A substitution series in a minibinder against a Eubacteriales tail fiber protein

Target, the tail fiber protein (possibly a single domain of it): MDEFLIGEIIPVPYKFVPEFTLYCDGQEYPIQQFQALFALIGIRFGGNGSTTFRVPNLKGFEPNPNIRYAIVTNGIFPDRY

Starting binder, 90 residues: SEIEEIKRLAKVFVKEVKEEYKKHPKKKKYIKKSHPEGIDIKKWAKAFKKQTPDDKVVALLIFVTHAFAIAESDEEAEKMLEEFLKLLEQ

Predicted complex (target, then binder):
């Protein structure tokens, strides 16, 4: 089973965007596309709560230019990770 | 106060992160591998002060997760957290 759960924030390689993650850059996303994530974080980081919500903004915390922080949007991460 | 609430949350997060890494040691290893040069605690504190209150909660959790993954011992991770908190107090 995947060790990372929906809503967890993980460091990911910049050029390899893992499936089922969103960069934590404070952007808005449609609730309809990310309903499970929205159920966990709501509009705590912004959004209108009807059609959109925002992810956390962790820009500036990256350990180096090749790493980004991303939030997991689905409950299963690949086991060959 | 904000700093006292941050300290309270830090204690909660330490307990949760330690338990998580006992259950899922591969998560700890993954995070350690992504930080070969460790954490720049001064950079973290500077960025942390600029965050909204809700983003600060997330950033604090991330700091604790990373400190306990990177440090060679729980004692070292706790010293890293103490240094971070001290920088927030000014």
């Amino acid at each position: 089973m995947d060790e990372f759960l929906i809503g967890e924030i993980i460091p990911v390689p910049y050029k390899f965007v893992p499936e089922f993650t969103l960069y934590c850059d404070g952007q808005e996303y449609p609730i309809q596309q990310f309903q499970a994530l929205f159920a966990l974080i709501g509009i705590r980081f912004g959004g209108n709560g009807s059609t959109t919500f925002r992810v956390p903004n962790l820009k500036g915390f990256e350990p180096n230019p090749n790493i980004r922080y991303a939030i997991v949007t689905n409950g299963i991460f690949p086991d060959r990770y | 106060s904000e700093i006292e609430e941050i300290k309270r949350l830090a204690k909660v997060f330490v307990k949760e992160v330690k338990e998580e890494y006992k259950k899922h040691p591969k998560k700890k290893k993954y995070i350690k591998k992504s930080h070969p040069e460790g954490i720049d605690i001064k950079k973290w504190a500077k960025a942390f002060k600029k965050q909204t209150p809700d983003d600060k909660v997330v950033a604090l959790l991330i700091f604790v997760t990373h400190a306990f993954a990177i440090a060679e011992s729980d004692e070292e991770a706790e010293k890293m957290l103490e240094e971070f908190l001290k920088l927030l107090e000014q």

The site combined strand residues of the target, including Glu8, Ile9, Pro11 and Tyr69, with loops bearing Glu3, Phe4, Arg44, Phe45 and Pro56 to Pro63. Binder helix 2 lay against target Phe4 and Pro11, helix 3 covered Phe61, and helix 4 ran from Phe45 to Tyr69. Every binding outcome, like every structure, came from computation rather than measurement. Each trial modified the best design so far, called the template, and was compared with it.

Trial 1 made D55K in helix 4, where the aspartate had hydrogen-bonded to the backbone of target Asn57. The resulting design was predicted to bind more loosely than the template. It could not be placed reliably, but lysine cannot accept a hydrogen bond as a carboxylate does, which may explain the loss.

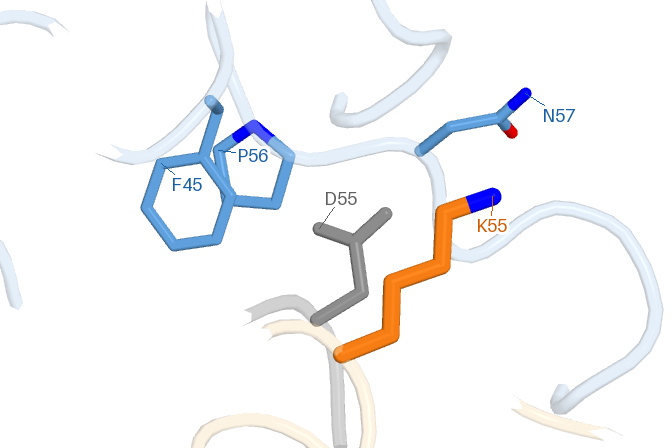
D55K with target Phe45, Pro56 and Asn57, showing the old side chain in gray, the new in orange and target residues in blue. Only one of the repeated predictions is pictured each time, with dashes for its possible hydrogen bonds; the text goes by what most predictions agree on, which may be fewer bonds.

Trial 2 combined H35R and K43I. Loop residue His35 had touched target Pro11 and Pro63 and hydrogen-bonded to Tyr69, while Lys43 in helix 3 had bonded to the target's Glu62 backbone. According to the model, the pair likely diminished binding. No dependable pose emerged, and either substitution could have been responsible.

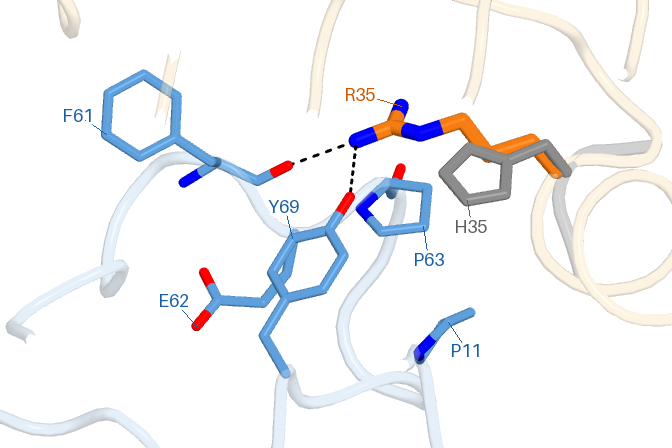
H35R with target Pro11, Glu62, Pro63 and Tyr69.

Trial 3 introduced Q51K in a binder loop, where glutamine had rested against target Phe61. Compared with the template, it produced far tighter predicted binding and was carried forward. Lys51 kept that contact and added hydrogen bonds to target Asn57 and the backbones of Asn57 and Lys59, while binder Ala47 gained contact with target Gly60. The ammonium group probably anchored this target loop through its carbonyl oxygens.

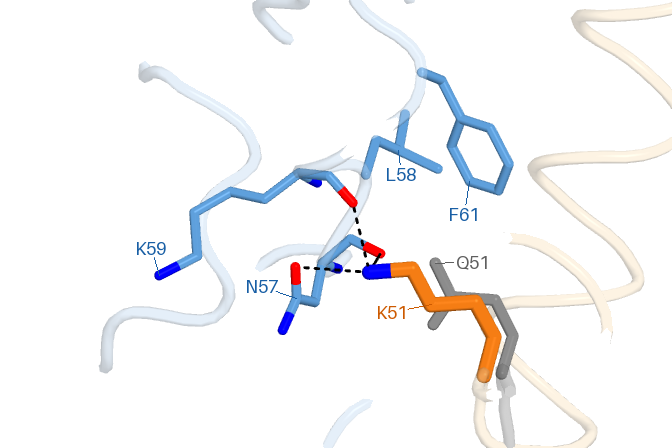
Q51K with target Asn57, Leu58, Lys59 and Phe61.

Trial 4 made K27N in helix 2. The lysine had touched target Glu3 and Phe4, hydrogen-bonded to the Glu3 backbone and formed a salt bridge with Glu8. For this variant, predicted binding deteriorated sharply. Its placement was uncertain, but a short, neutral asparagine presumably could not replace the salt bridge.

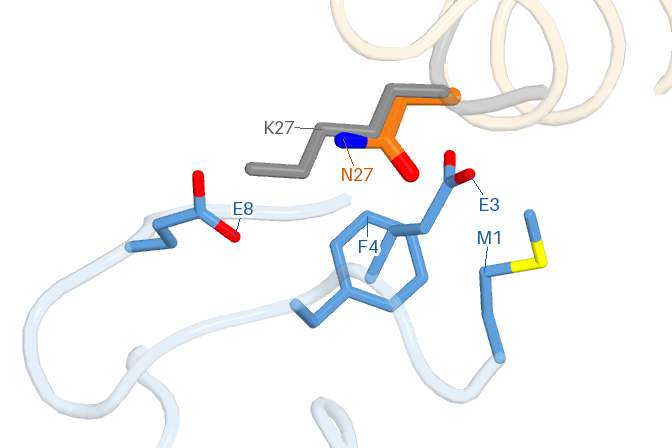
K27N with target Met1, Glu3, Phe4 and Glu8.

Trial 5 tested S34E in helix 2, where serine had contacted target Pro11. Against the template, it was predicted to leave a poorer binder. Glu34 still touched the proline, so the contacts offered no explanation, although a charge beside that nonpolar ring may have been costly.

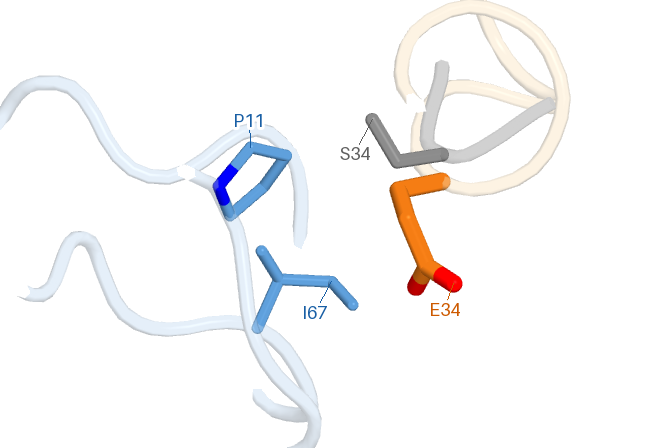
S34E with target Pro11 and Ile67.

Trial 6 made K27A at the lysine that engaged target Glu3, Phe4 and Glu8. The computed call was that binding was far down. No reliable pose was found, and a methyl group presumably offered neither the reach nor the charge suited to this acidic patch.

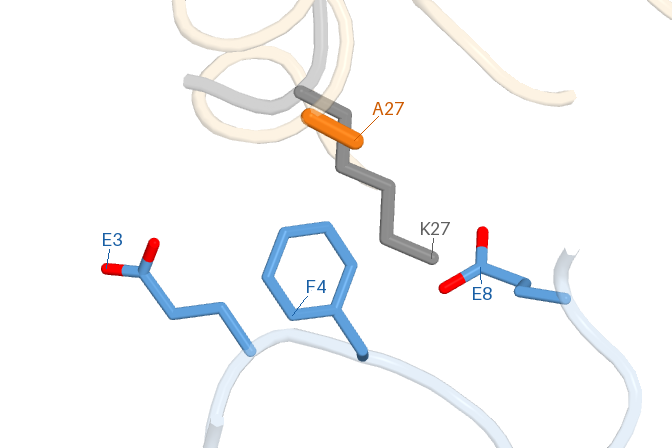
K27A with target Glu3, Phe4 and Glu8.

Trial 7 evaluated K27F, exchanging the same lysine, beside target Phe4, for an aromatic residue. The result was a much looser binder in the prediction, with no well-defined placement. Hydrophobic bulk apparently could not stand in for the lysine's polar interactions.

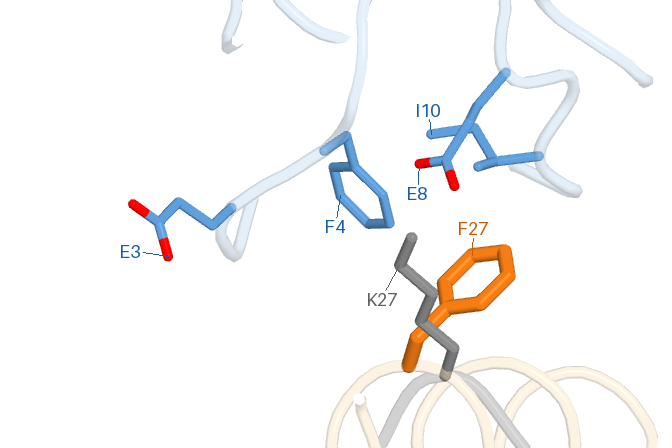
K27F with target Glu3, Phe4, Glu8 and Ile10.

Trial 8 made I62L in helix 4, where isoleucine had lain against target Ile9 and Tyr69. The model indicated that this likely enhanced binding, and the variant became the template. Leu62 kept both partners, and binder Lys26 gained a contact with target Asp79. Leucine, branching farther from the backbone, may have suited both the helix and this hydrophobic surface better.

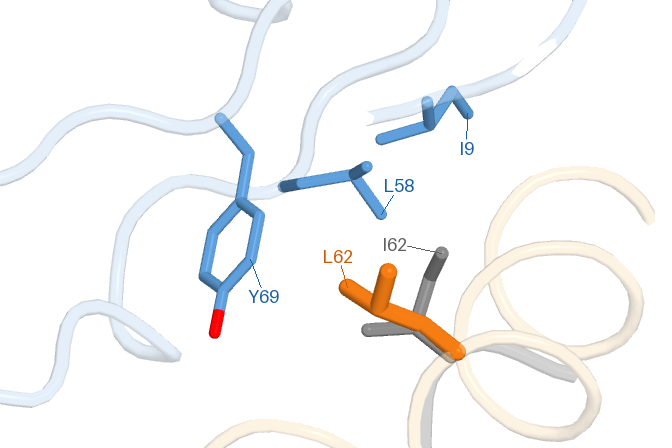
I62L with target Ile9, Leu58 and Tyr69.

Trial 9 introduced Y30F in helix 2. The tyrosine had touched target Phe4 and Pro11 and hydrogen-bonded to the Pro11 backbone. Relative to the template, the substitution gave looser modelled binding. Phe30 contacted target Phe4, Ile10 and Pro11 without the hydrogen bond, and binder Lys26 and Lys27 also lost interactions. The hydroxyl probably helped hold the helix in position.

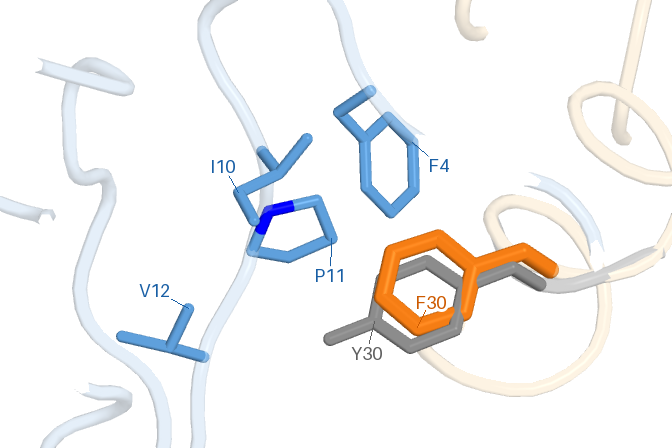
Y30F with target Phe4, Ile10, Pro11 and Val12.

Trial 10 paired P25N in helix 2 with W44I in helix 3. The proline had grazed target Asp2, and the tryptophan had leaned on target Phe61. For this variant, computed binding deteriorated greatly. Ile44 still met Phe61, Asn25 had no lasting partner, and binder His24 and Lys26 lost hydrogen bonds to target Asp2. A disturbed helix start, reduced cover of Phe61, or both could have been the cause.

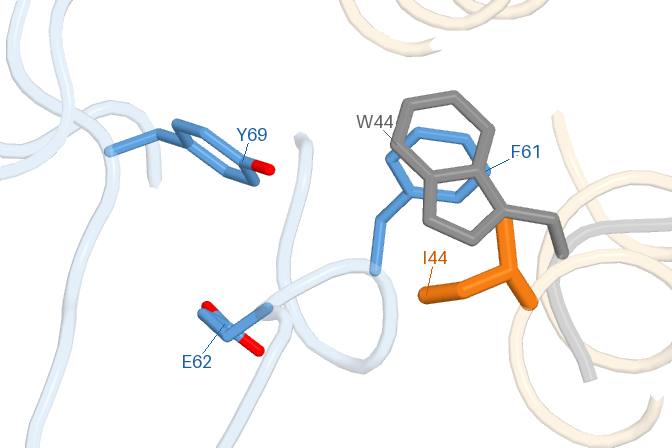
W44I with target Phe61, Glu62 and Tyr69.

Trial 11 made A47K in helix 3, where alanine had sat against target Gly60 and Phe61. It was predicted to leave a much poorer binder than the template. Lys47 kept those neighbors, but binder Lys43 lost its bond to target Glu62, and binder Lys26 its contact with target Asp79. The long side chain may have crowded a close approach between helix and loop.

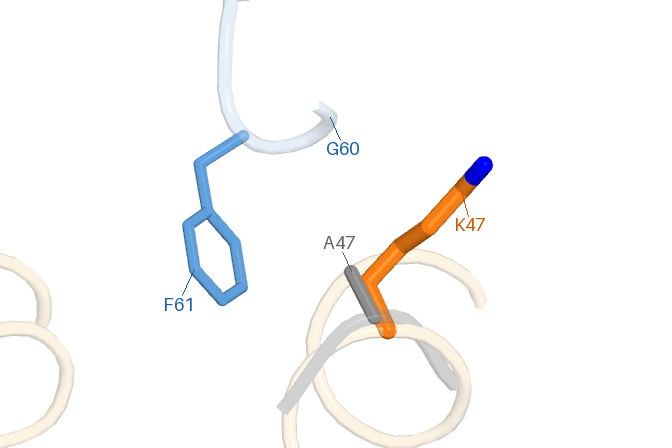
A47K with target Gly60 and Phe61.

Trial 12 tested A59W in helix 4, at another alanine touching target Phe61. The prediction was that binding was steeply down. The variant could not be positioned with confidence, plausibly because an indole ring did not fit the space a methyl group had occupied.

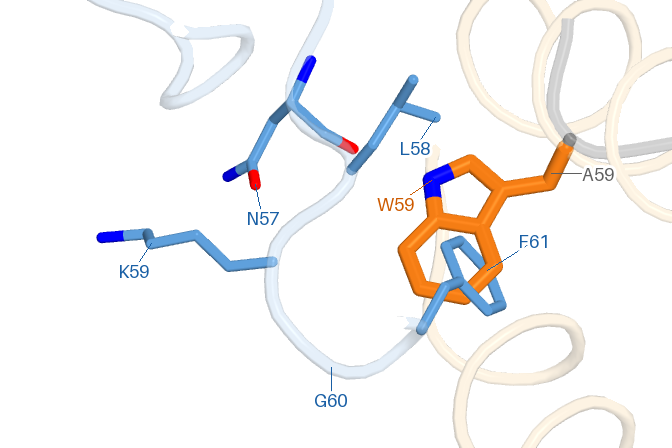
A59W laid onto the earlier design's pose, with target Asn57 to Phe61.

Trial 13 combined E37D, at a loop position with no stable target contact, and A47K, at the alanine facing target Gly60 and Phe61. The resulting design was expected to bind more loosely than the template. Asp37 found no steady partner, Lys47 kept the alanine's neighbors, and binder Lys26 lost target Asp79. Crowding again seemed plausible, though the contacts did not explain why the penalty was milder than for A47K alone.

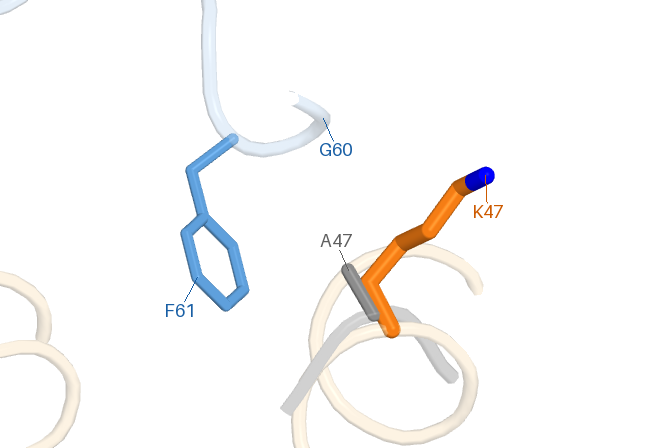
A47K with target Gly60 and Phe61.

Trial 14 applied K27F to the template now carrying Leu62, in which Lys27 still engaged target Glu3, Phe4 and Glu8. By the model's account, it likely diminished binding severely. The pose was again unresolved, consistent with a need for a long, positive side chain here.

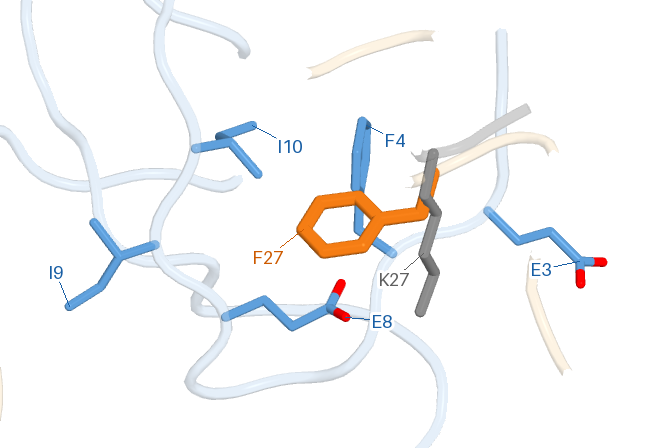
K27F with target Glu3, Phe4, Glu8, Ile9 and Ile10.

Trial 15 made I31M in helix 2, where isoleucine had only brushed target Pro11. Compared with the template, it produced tighter predicted binding and was retained. Met31 reached target Phe4, Ile10 and Pro11, although binder Lys26 and His35 lost contact with target Asp79 and Pro11, respectively. The flexible, unbranched chain probably fitted this hydrophobic patch more closely.

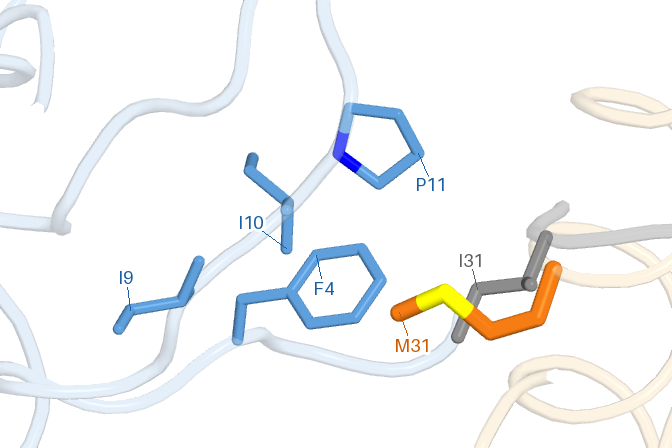
I31M with target Phe4, Ile9, Ile10 and Pro11.

Trial 16 joined S34Y, at the serine touching target Pro11, with T65K, at a helix 4 position lacking a steady partner. Predicted binding improved, and both were carried forward. Tyr34 spread over target Pro11, Pro13 and Ile67, and Lys65 formed a salt bridge with target Glu8, while binder Met31 gave up target Phe4 and Ile10. Wider nonpolar contact and charge pairing could each have helped, but neither substitution was tested alone.

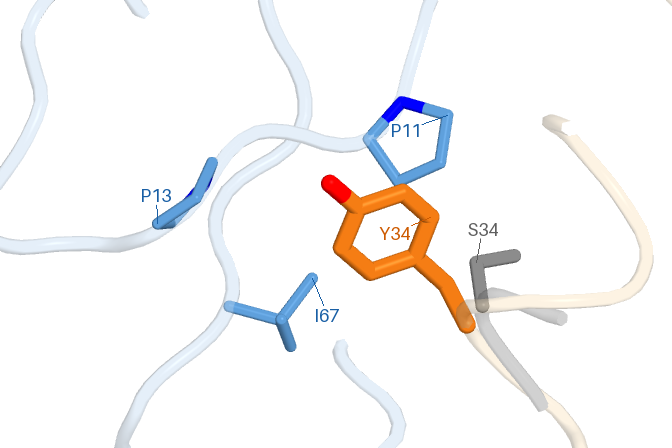
S34Y with target Pro11, Pro13 and Ile67.

Trial 17 made K26R in helix 2, where lysine had touched target Asp2 and shared a backbone hydrogen bond with it. Binding was predicted to be essentially unchanged, and the template was kept. Arg26 instead formed a salt bridge with target Glu3, apparently an even trade between acidic neighbors.

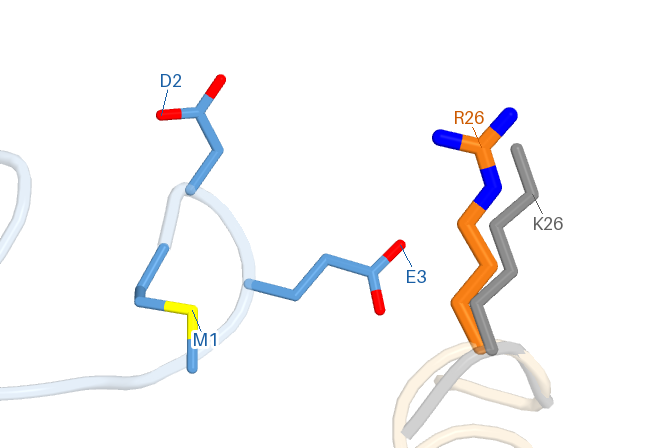
K26R with target Met1, Asp2 and Glu3.

Trial 18 combined W44K, at the tryptophan on target Phe61, with D54N, at a helix 4 aspartate touching target Arg44 and Phe45. The computed call was that binding was down. Both new residues kept those partners and added hydrogen bonds to the target backbone, but binder Lys27 and Lys43 lost theirs, and binder Ala47 lost contact with Phe61. The gains may not have offset these losses and the missing aromatic surface, though the two substitutions were not separated.

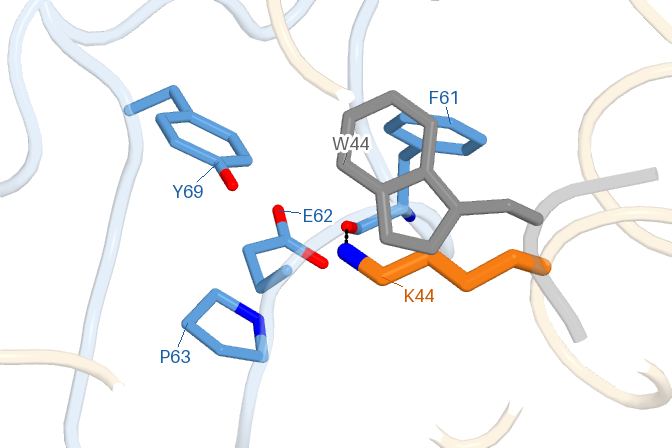
W44K with target Phe61, Glu62, Pro63 and Tyr69.

Trial 19 evaluated D54H at the same aspartate beside target Arg44 and Phe45. The resulting binder was modelled as about as tight as the template, which stayed in place. His54 kept both contacts, suggesting that negative charge was not essential there.

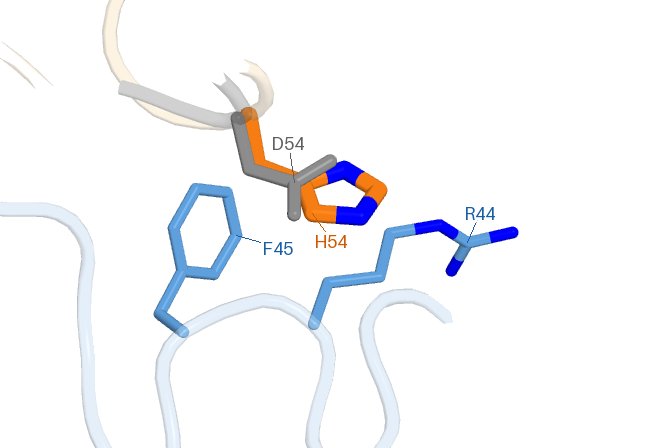
D54H with target Arg44 and Phe45.

The best design carried I31M, S34Y, Q51K, I62L and T65K. Its interface was modelled with confidence, and it was predicted to bind far better than the start.

Final binder: SEIEEIKRLAKVFVKEVKEEYKKHPKKKKYMKKYHPEGIDIKKWAKAFKKKTPDDKVVALLLFVKHAFAIAESDEEAEKMLEEFLKLLEQ

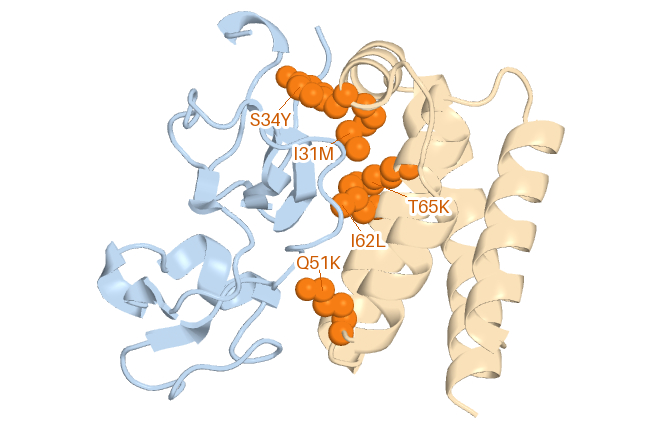
The final complex, with the target in pale blue, the binder in pale orange and side chains that differ from the start as orange spheres.

For this target, the predictions favored well-placed lysines around a hydrophobic center. Binder Lys27 paired with target Glu8 and tolerated none of the replacements tried, while binder Lys51, bonding to the target's Asn57 to Lys59 loop, gave the largest gain. Across the target's strands, the preferred binder residues were tyrosine with its hydroxyl at 30, methionine at 31 and leucine at 62, with tyrosine at 34 and lysine at 65 supported as a pair. Along the target's Asn57 to Phe61 loop, the predictions favored aspartate at binder position 55 and small side chains at 47 and 59. Keeping binder His35, Lys43 and Trp44 seemed prudent, though each was changed only alongside another residue, whereas position 26 accepted arginine and 54 histidine. The predictions argued against a neutral residue at 27, glutamate at 34, charge reversal at 55 and added bulk beside target Phe61.